# Redesigning a nanobody against a Gemmatimonadota acylphosphatase

A tryptophan stands out from a helix of this acylphosphatase, next to an arginine and just past a glycine-rich loop. The binder facing it is a 117-residue nanobody. All structures and outcomes here are computed, and none is a laboratory measurement.

Target: MESIHIEIRGRVQGVGFRWFVVEKAEELSLAGWVRNTSHGSVEIAAAGQRDALERFEAAMKPGPRGARVEEVRRLAAITPDSLPARFEIVR

Starting nanobody: QVQLAESGGGLVQPGGSLRLSCSASGGRLDFKYVGWYRQAPGKQRELVASIDDDGEPITNYADSVKGRFTISRDNVEKRVYLEMNNLKPEDTAVYYCNARRRGAEYWGQGTQVTVSS

Here is the predicted structure of the unmutated complex.
């Protein structure tokens, strides 16, 4: 089980991005969470099989309809076991 | 099972106003994300206005409609509105209501807005 921890920057809040993330994570059987940050980005931590995480990250680049993703940044590593088994939106 | 329906479209002169309404029937209506999109002939469907409300609502507007359009929702009547003021010919399009929740996305059938002299 591997993990990713990323921040998505652009016009990404208020466009249904978190719900899109949950949809993709459930399709790919990922554990983790997503949140809106106070500075206008979306932060994601996800854990699962390597190929599922790769497909998940690839889906974040276009994002949902209405979003404009300008940058996807890697953040500090997170231990997979620390992540919620049911993927959730957090604050 | 959930069905979204738009209303309030029509023909209006430049500078005029319209108010679109979106409602849902069937299924559950606990949507945290709602939005209005539009599609003009030959163009892709684009975001017009949206509300993403998880206890702290965040709205977003396309640059072309800021200051002229207002999105709102009525949680008692289960409706989402788009107030459109100072309409321009460029606003001519089919307007679609969109809603998202965990595991699902819904679209309405659309309502035509035509801005012409």
């Amino acid at each position: 089980m591997e993990s990713i921890h990323i921040e998505i920057r652009g016009r990404v809040q208020g466009v249904g991005f978190r719900w899109f993330v949950v949809e993709k994570a459930e399709e790919l059987s990922l554990a983790g969470w997503v949140r809106n940050t106070s500075h206008g980005s979306v932060e994601i931590a996800a854990a699962g099989q390597r190929d599922a995480l790769e497909r998940f990250e690839a889906a974040m680049k276009p994002g949902p309809r209405g979003a404009r993703v300008e940058e996807v940044r890697r953040l500090a590593a997170i231990t997979p076991d620390s992540l919620p088994a049911r993927f959730e939106i957090v604050r | 099972q959930v069905q979204l329906a738009e209303s309030g479209g029509g023909l209006v002169q430049p500078g005029g106003s319209l108010r679109l309404s979106c409602s849902a029937s069937g299924g559950r209506l606990d949507f945290k994300y709602v939005g209005w999109y539009r599609q003009a002939p030959g163009k892709q469907r684009e975001l017009v206005a949206s509300i993403d409300d998880d206890g702290e609502p965040i709205t977003n507007y396309a640059d072309s409609v800021k200051g002229r359009f207002t999105i709102s929702r009525d949680n008692v009547e289960k409706r989402v509105y788009l107030e459109m003021n100072n309409l321009k010919p460029e606003d001519t399009a089919v307007y679609y209501c969109n809603a998202r929740r965990r595991g699902a996305e819904y679209w309405g059938q659309g309502t035509q807005v035509t801005v012409s002299s």

Numbering is sequential along each chain, with no antibody scheme. Each round changes the nanobody and compares it with the incumbent, the best design so far.

## 1. D52W

In CDR2, D52 lies against target G14, forms a salt bridge with R18 and hydrogen-bonds to W19. What happens with tryptophan in its place?

Predicted affinity decreases sharply, and no reliable binding pose emerges. Tryptophan lacks the charge that suits R18 and is probably too bulky beside the loop.

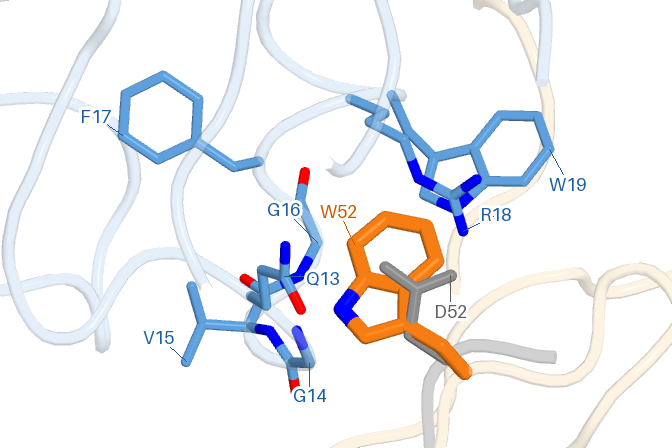
D52W laid onto the earlier pose near target G14, R18 and W19, with the old side chain gray, the new one orange and target residues blue. Throughout, dashed lines are the polar contacts of just the one model drawn; the text counts only contacts that most of the models share.

## 2. D52M

How does methionine, slimmer and more flexible, fare in place of D52 among target G14, R18 and W19?

It too ranks far worse, with no dependable pose. Both replacements remove the carboxylate, suggesting that this pocket needs a compact, negative hydrogen-bond acceptor.

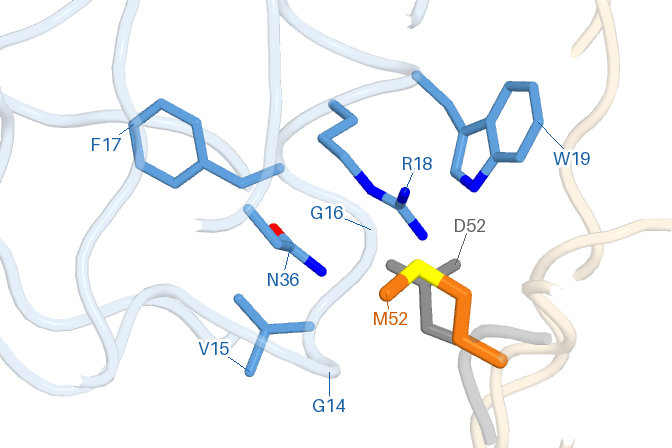
D52M laid onto the earlier pose near target G14, R18 and W19.

## 3. R102Q

R102 of CDR3 pairs with target E26, touches V22 and hydrogen-bonds to the F87 backbone, but also sits near the like-charged R86. What does neutral glutamine do?

The change is computed to be unfavorable, and the pose becomes uncertain. Losing the attraction to E26 probably costs more than escaping R86 saves.

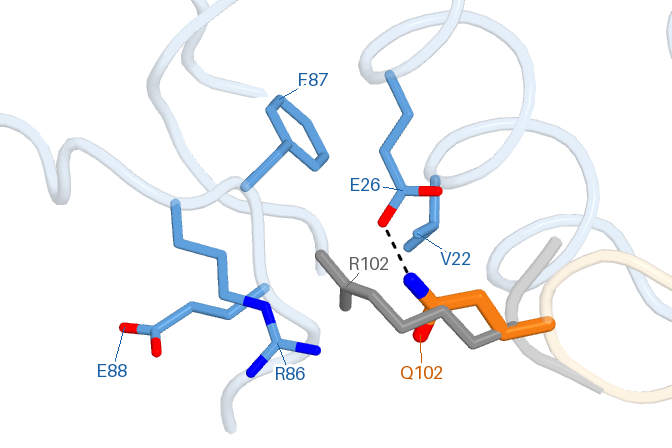
R102Q with target V22, E26, R86 and F87.

## 4. D54K

D54 of CDR2 forms a salt bridge with target R18, while its backbone hydrogen-bonds to R91. What follows from reversing its charge?

Lysine is strongly disfavored by the calculation, which cannot place the binder reliably. A long, positive side chain would likely repel R18.

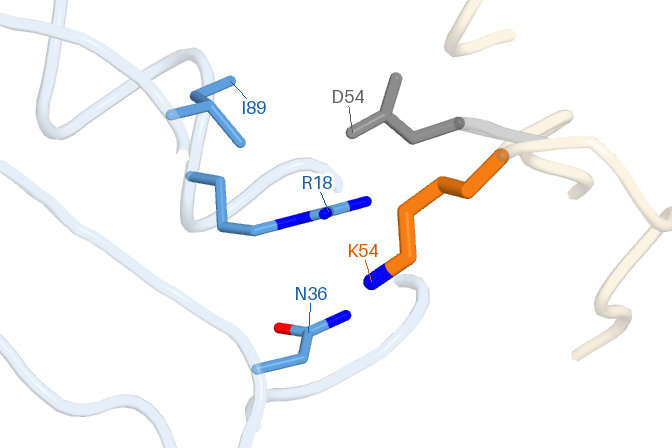
D54K laid onto the earlier pose near target R18, N36 and I89.

## 5. D30E, R102G and E105S

Binder D30 and E105 have no steady contacts, whereas R102 pairs with target E26. How do these changes fare together?

They rank far worse and yield no trustworthy pose. Removing R102 is a plausible cause, given round 3, but the other changes may contribute.

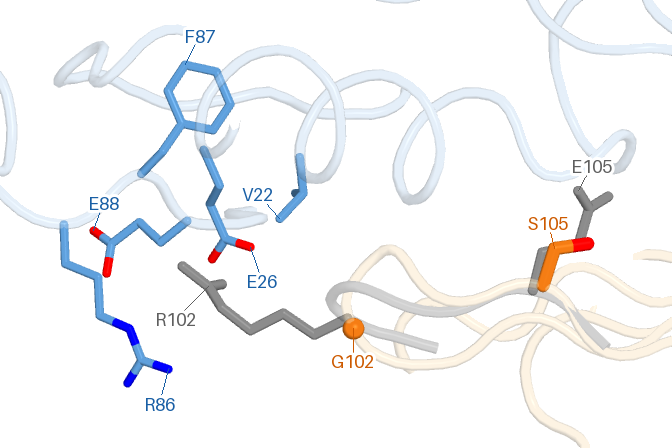
R102G and E105S laid onto the earlier pose, with target V22, E26 and R86.

## 6. K32G, R100G and G103E

K32 of CDR1 and R100 of CDR3 both rest on target W19, and R100 pairs with E23. Binder G103 grazes E26. What do two glycines and a glutamate do here?

The set is expected to hurt, and the pose is unresolved. Stripping cover from W19 and adding negative charge near an acidic helix could both matter.

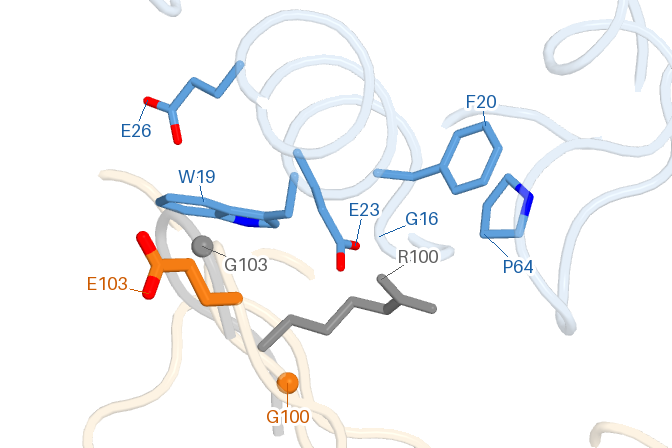
R100G and G103E with target W19, E23 and E26.

## 7. G55F

G55 in CDR2 only brushes target R91. What is the effect of an aromatic ring here?

Predicted affinity increases, and G55F enters the incumbent. F55 lies against target I89, V90 and R91, and binder D54 now leans on W19. The gain plausibly comes from covering nonpolar surface that glycine cannot reach.

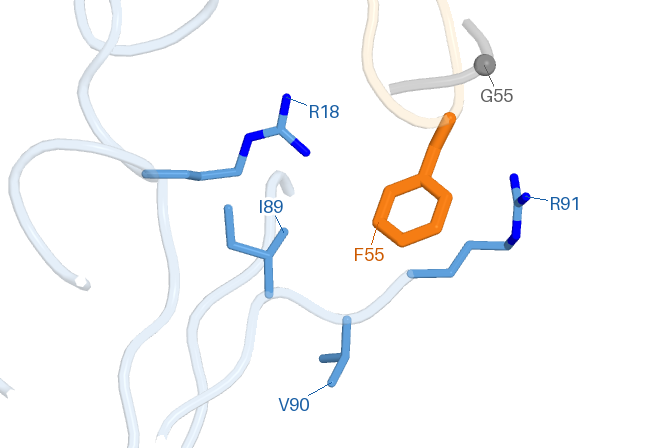
G55F with target R18, I89, V90 and R91.

## 8. D54A

With F55 beside it, D54 rests on target W19 and no longer shows its salt bridge to R18. How does alanine compare?

It ranks far better and is carried forward. A54 makes only light contact with target R18, W19 and I89. Binder Y33, L47 and N60 gain contacts with target G14 and V15, while Y37 loses R65 and D52 stops packing on G14.

A small neutral group may let the binder settle without burying a charge against W19. That would also fit the poor result with lysine.

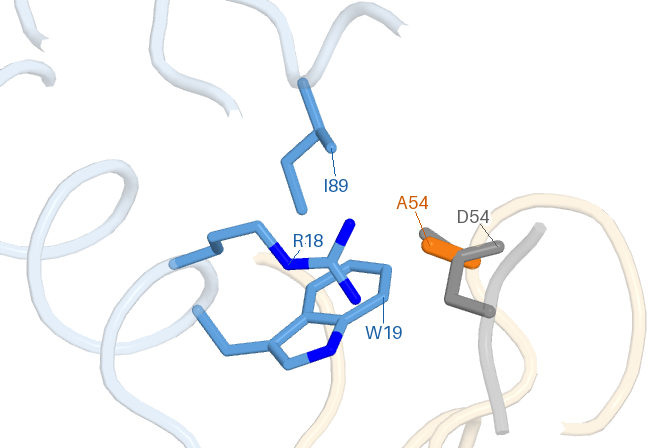
D54A with target R18, W19 and I89.

## 9. K32R

Binder K32 lies on target W19. What happens when arginine supplies the positive charge instead?

The change is computed to be strongly unfavorable. R32 still lies on W19 and gains no partner in this pose, so the contacts do not explain the drop.

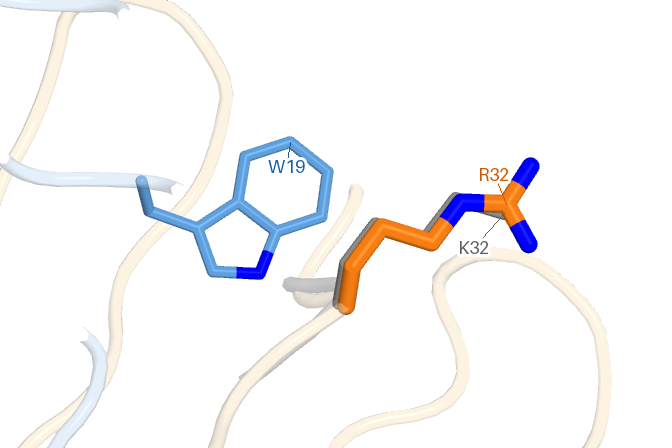
K32R with target W19.

## 10. F55Y

Binder F55 covers target I89, V90 and R91. What does adding a hydroxyl do?

Tyrosine ranks worse, and F55 stays. Y55 keeps those contacts and hydrogen-bonds to the backbone of I89 and R91, while binder A54 packs against I89. The new bonds may not repay the cost of pulling the hydroxyl out of water.

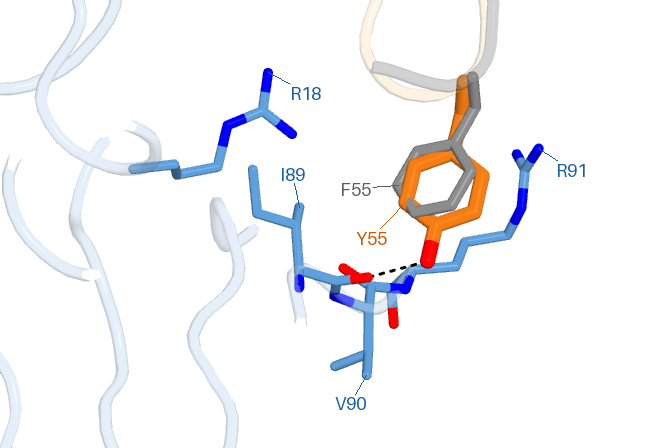
F55Y with target I89, V90 and R91.

## 11. K32R, F55G and I58T

Binder K32 touches target W19, F55 covers I89 through R91, and I58 in CDR2 now has no steady partner. How does this combination compare?

It is favored by the calculation, and all three changes enter the incumbent. The pose shifts. R32 keeps W19 and adds a salt bridge to target E23, T58 meets Q13 and G14, and G55 makes no steady contact. Binder Y37 regains R65 and L47 reaches R11, while Y33 loses G14 and G16.

K32R alone is strongly disfavored in round 9, so its value seems to depend on its neighbors and the pose. No single change can take the credit.

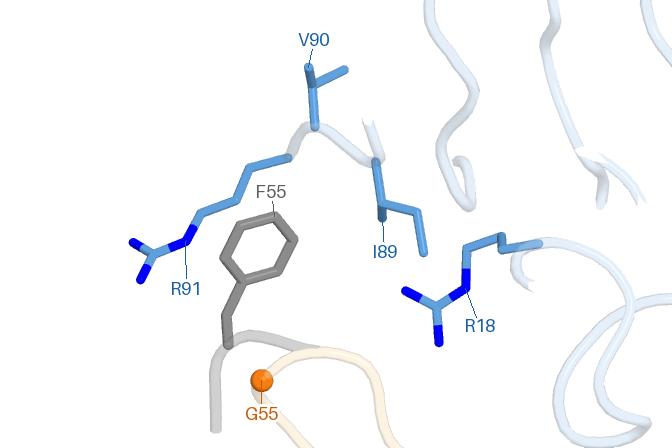
F55G with target R18, I89, V90 and R91.

## 12. Y33I, D53N and R102N

Y33 of CDR1 contacts target V15, the backbone of binder D53 hydrogen-bonds to W19, and R102 pairs with E26. What comes of replacing all three?

Predicted affinity decreases steeply, with no credible pose. The missing E26 salt bridge may again matter, though its effect cannot be separated from the other changes.

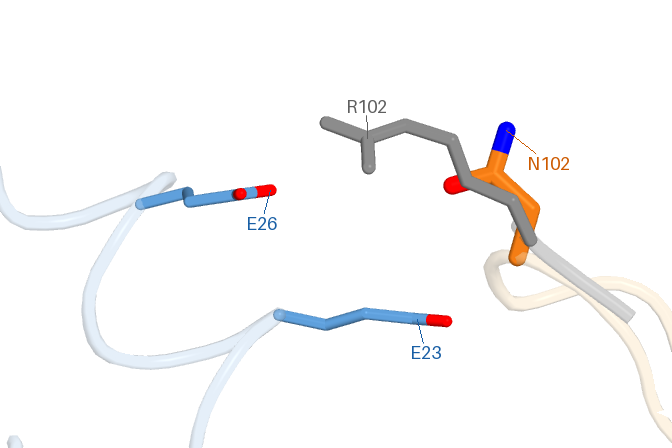
R102N laid onto the earlier pose near target E23 and E26.

## 13. R32F

Binder R32 rests on target W19 and pairs with E23. How does phenylalanine fare between these partners?

It is expected to hurt badly, and the pose loses definition. A ring could stack on tryptophan but offers E23 no charge. In this pose, the position probably needs to serve both.

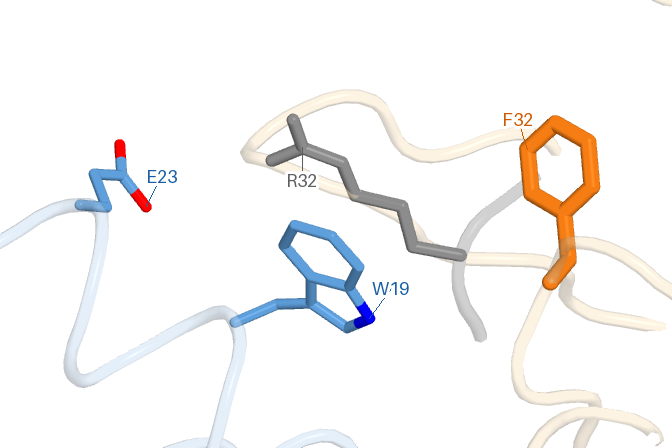
R32F with target W19 and E23.

## 14. R32K, A54D and R102G

Binder R32 contacts target W19 and E23, A54 nestles against W19 and I89, and R102 pairs with E26. What happens when two starting residues return and position 102 becomes glycine?

The variant ranks far worse. K32 touches only W19, and G102 merely skims E23. D54 recovers its salt bridge to target R18, but binder Y37 and R100 lose contacts with R65. The restored bridge apparently cannot offset losing those to E23 and E26, although no change is isolated.

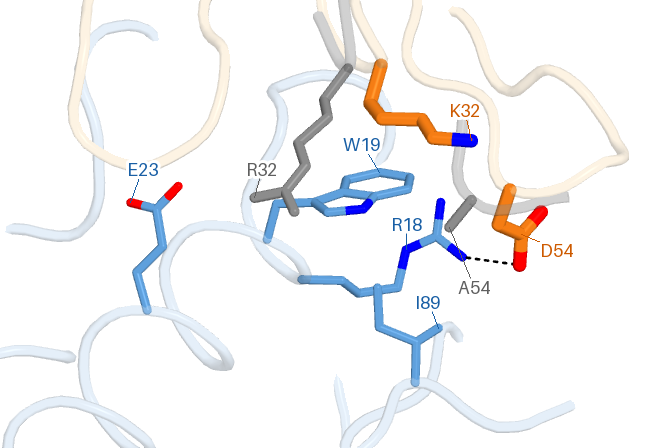
A54D and R32K with target R18, W19, E23 and I89.

## 15. R100Y

Binder R100 now hydrogen-bonds to the backbone of target V15 and R65, and lies against R65 despite their like charges. What does tyrosine do?

The calculation strongly disfavors it. Y100 packs against target G16, F20 and P64 in a shifted pose, with binder R32 losing E23 and Y37 losing R65. The new packing probably fails to compensate for these losses and for arginine's backbone bonds.

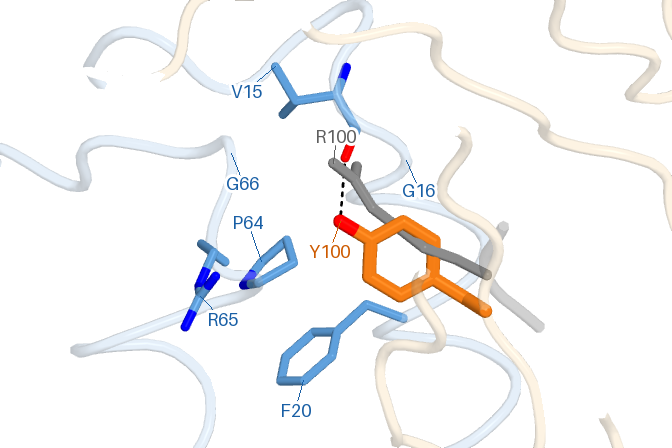
R100Y, with the old binder laid onto the new pose, near target V15, F20, P64 and R65.

## 16. E105R

E105 in CDR3 now forms a salt bridge with target R65. How does the opposite charge fare?

Predicted affinity decreases greatly, and no convincing pose remains. Arginine likely turns attraction into repulsion, at a spot where binder R100 already brings positive charge close to R65.

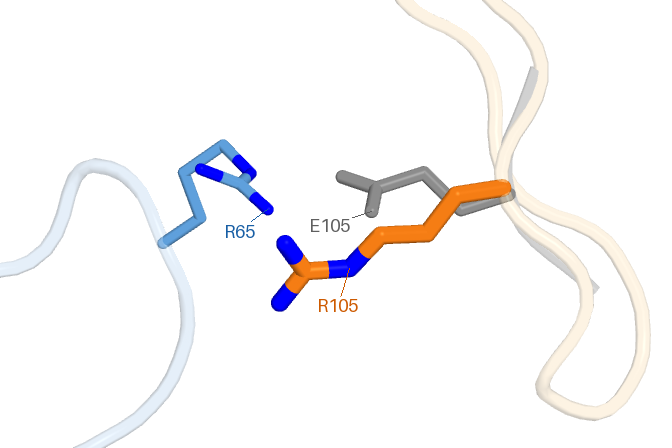
E105R laid onto the earlier pose beside target R65.

## 17. T58N

Binder T58 sits against target Q13 and G14. What is the result with asparagine, another small polar residue?

The change is computed to be unfavorable. N58 only grazes target G14, R18 and N36. Threonine's branched shape may fit this loop more closely in the current pose.

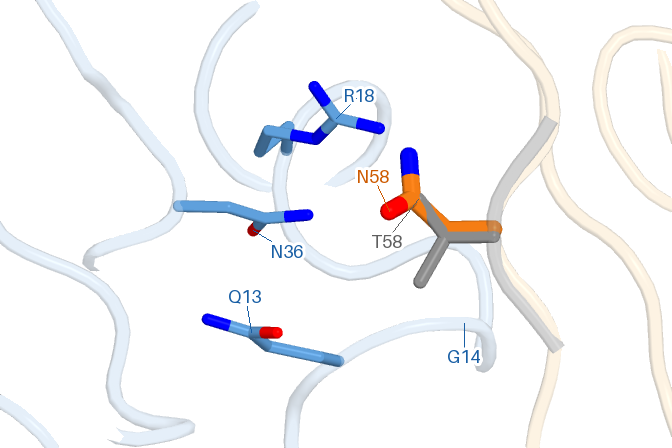
T58N with target Q13, G14, R18 and N36.

## 18. Y33F, S50T and A54Q

Binder Y33 contacts target V15, S50 in CDR2 hydrogen-bonds to the G14 backbone, and A54 meets W19 and I89. What do these three changes do together?

They rank far worse, leaving the pose undetermined. Glutamine may crowd a place that suits alanine, but the lost hydroxyl at 33 or added methyl at 50 could also be responsible.

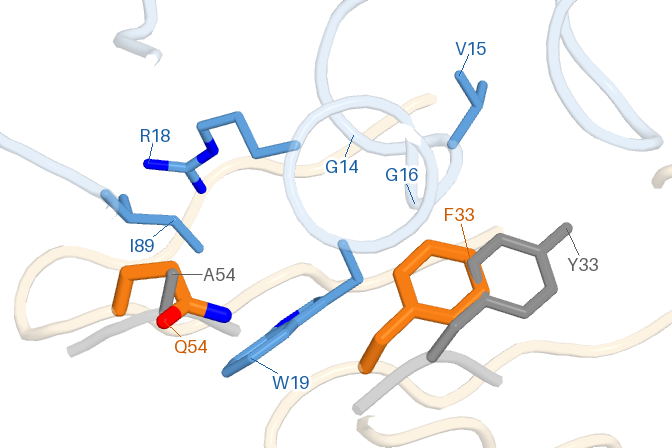
Y33F and A54Q with target V15, R18, W19 and I89.

## The resulting design

The best design overall comes from round 11. It differs from the start by K32R, D54A and I58T, ranks far better, and has a confidently predicted interface.

Final nanobody: QVQLAESGGGLVQPGGSLRLSCSASGGRLDFRYVGWYRQAPGKQRELVASIDDAGEPTTNYADSVKGRFTISRDNVEKRVYLEMNNLKPEDTAVYYCNARRRGAEYWGQGTQVTVSS

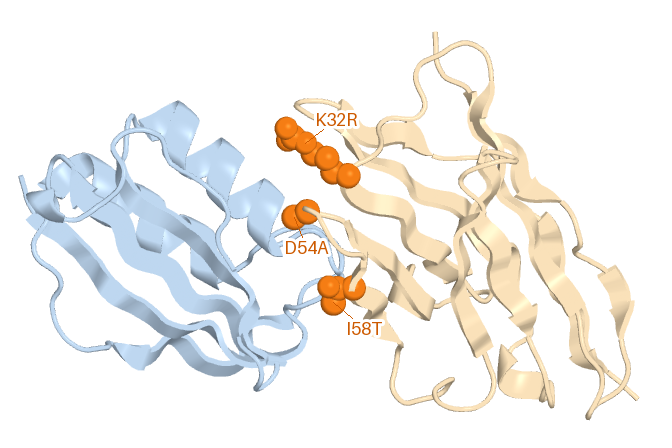
The final complex, with the target pale blue, the binder pale orange and side chains that differ from the start as orange spheres.

## What this target wants

At the target's Q13–G16 loop, the predictions favor compact polar side chains. Binder D52 hydrogen-bonds to the loop backbone and pairs with R18, S50 and N60 add backbone bonds, and T58 and Y33 provide packing. Beside target W19 and I89, they favor a small, neutral residue at binder position 54. Phenylalanine at 55 is predicted to help in an earlier pose, but the final one does without it.

The helix's acidic residues appear to want positive partners: binder R102 for E26 and, in the final pose, R32 for E23 and neighboring W19. Around target R65, the calculation favors R100 for backbone hydrogen bonds and E105 for charge pairing, with framework Y37 and W107 packed alongside.

The predictions argue against large nonpolar residues at binder position 52, positive charge at 54 or 105, aromatic replacements for R32 or R100, and loss of the charge at 102. An added hydrogen bond or salt bridge does not ensure better predicted binding, and a change disfavored alone can still belong to a favored combination.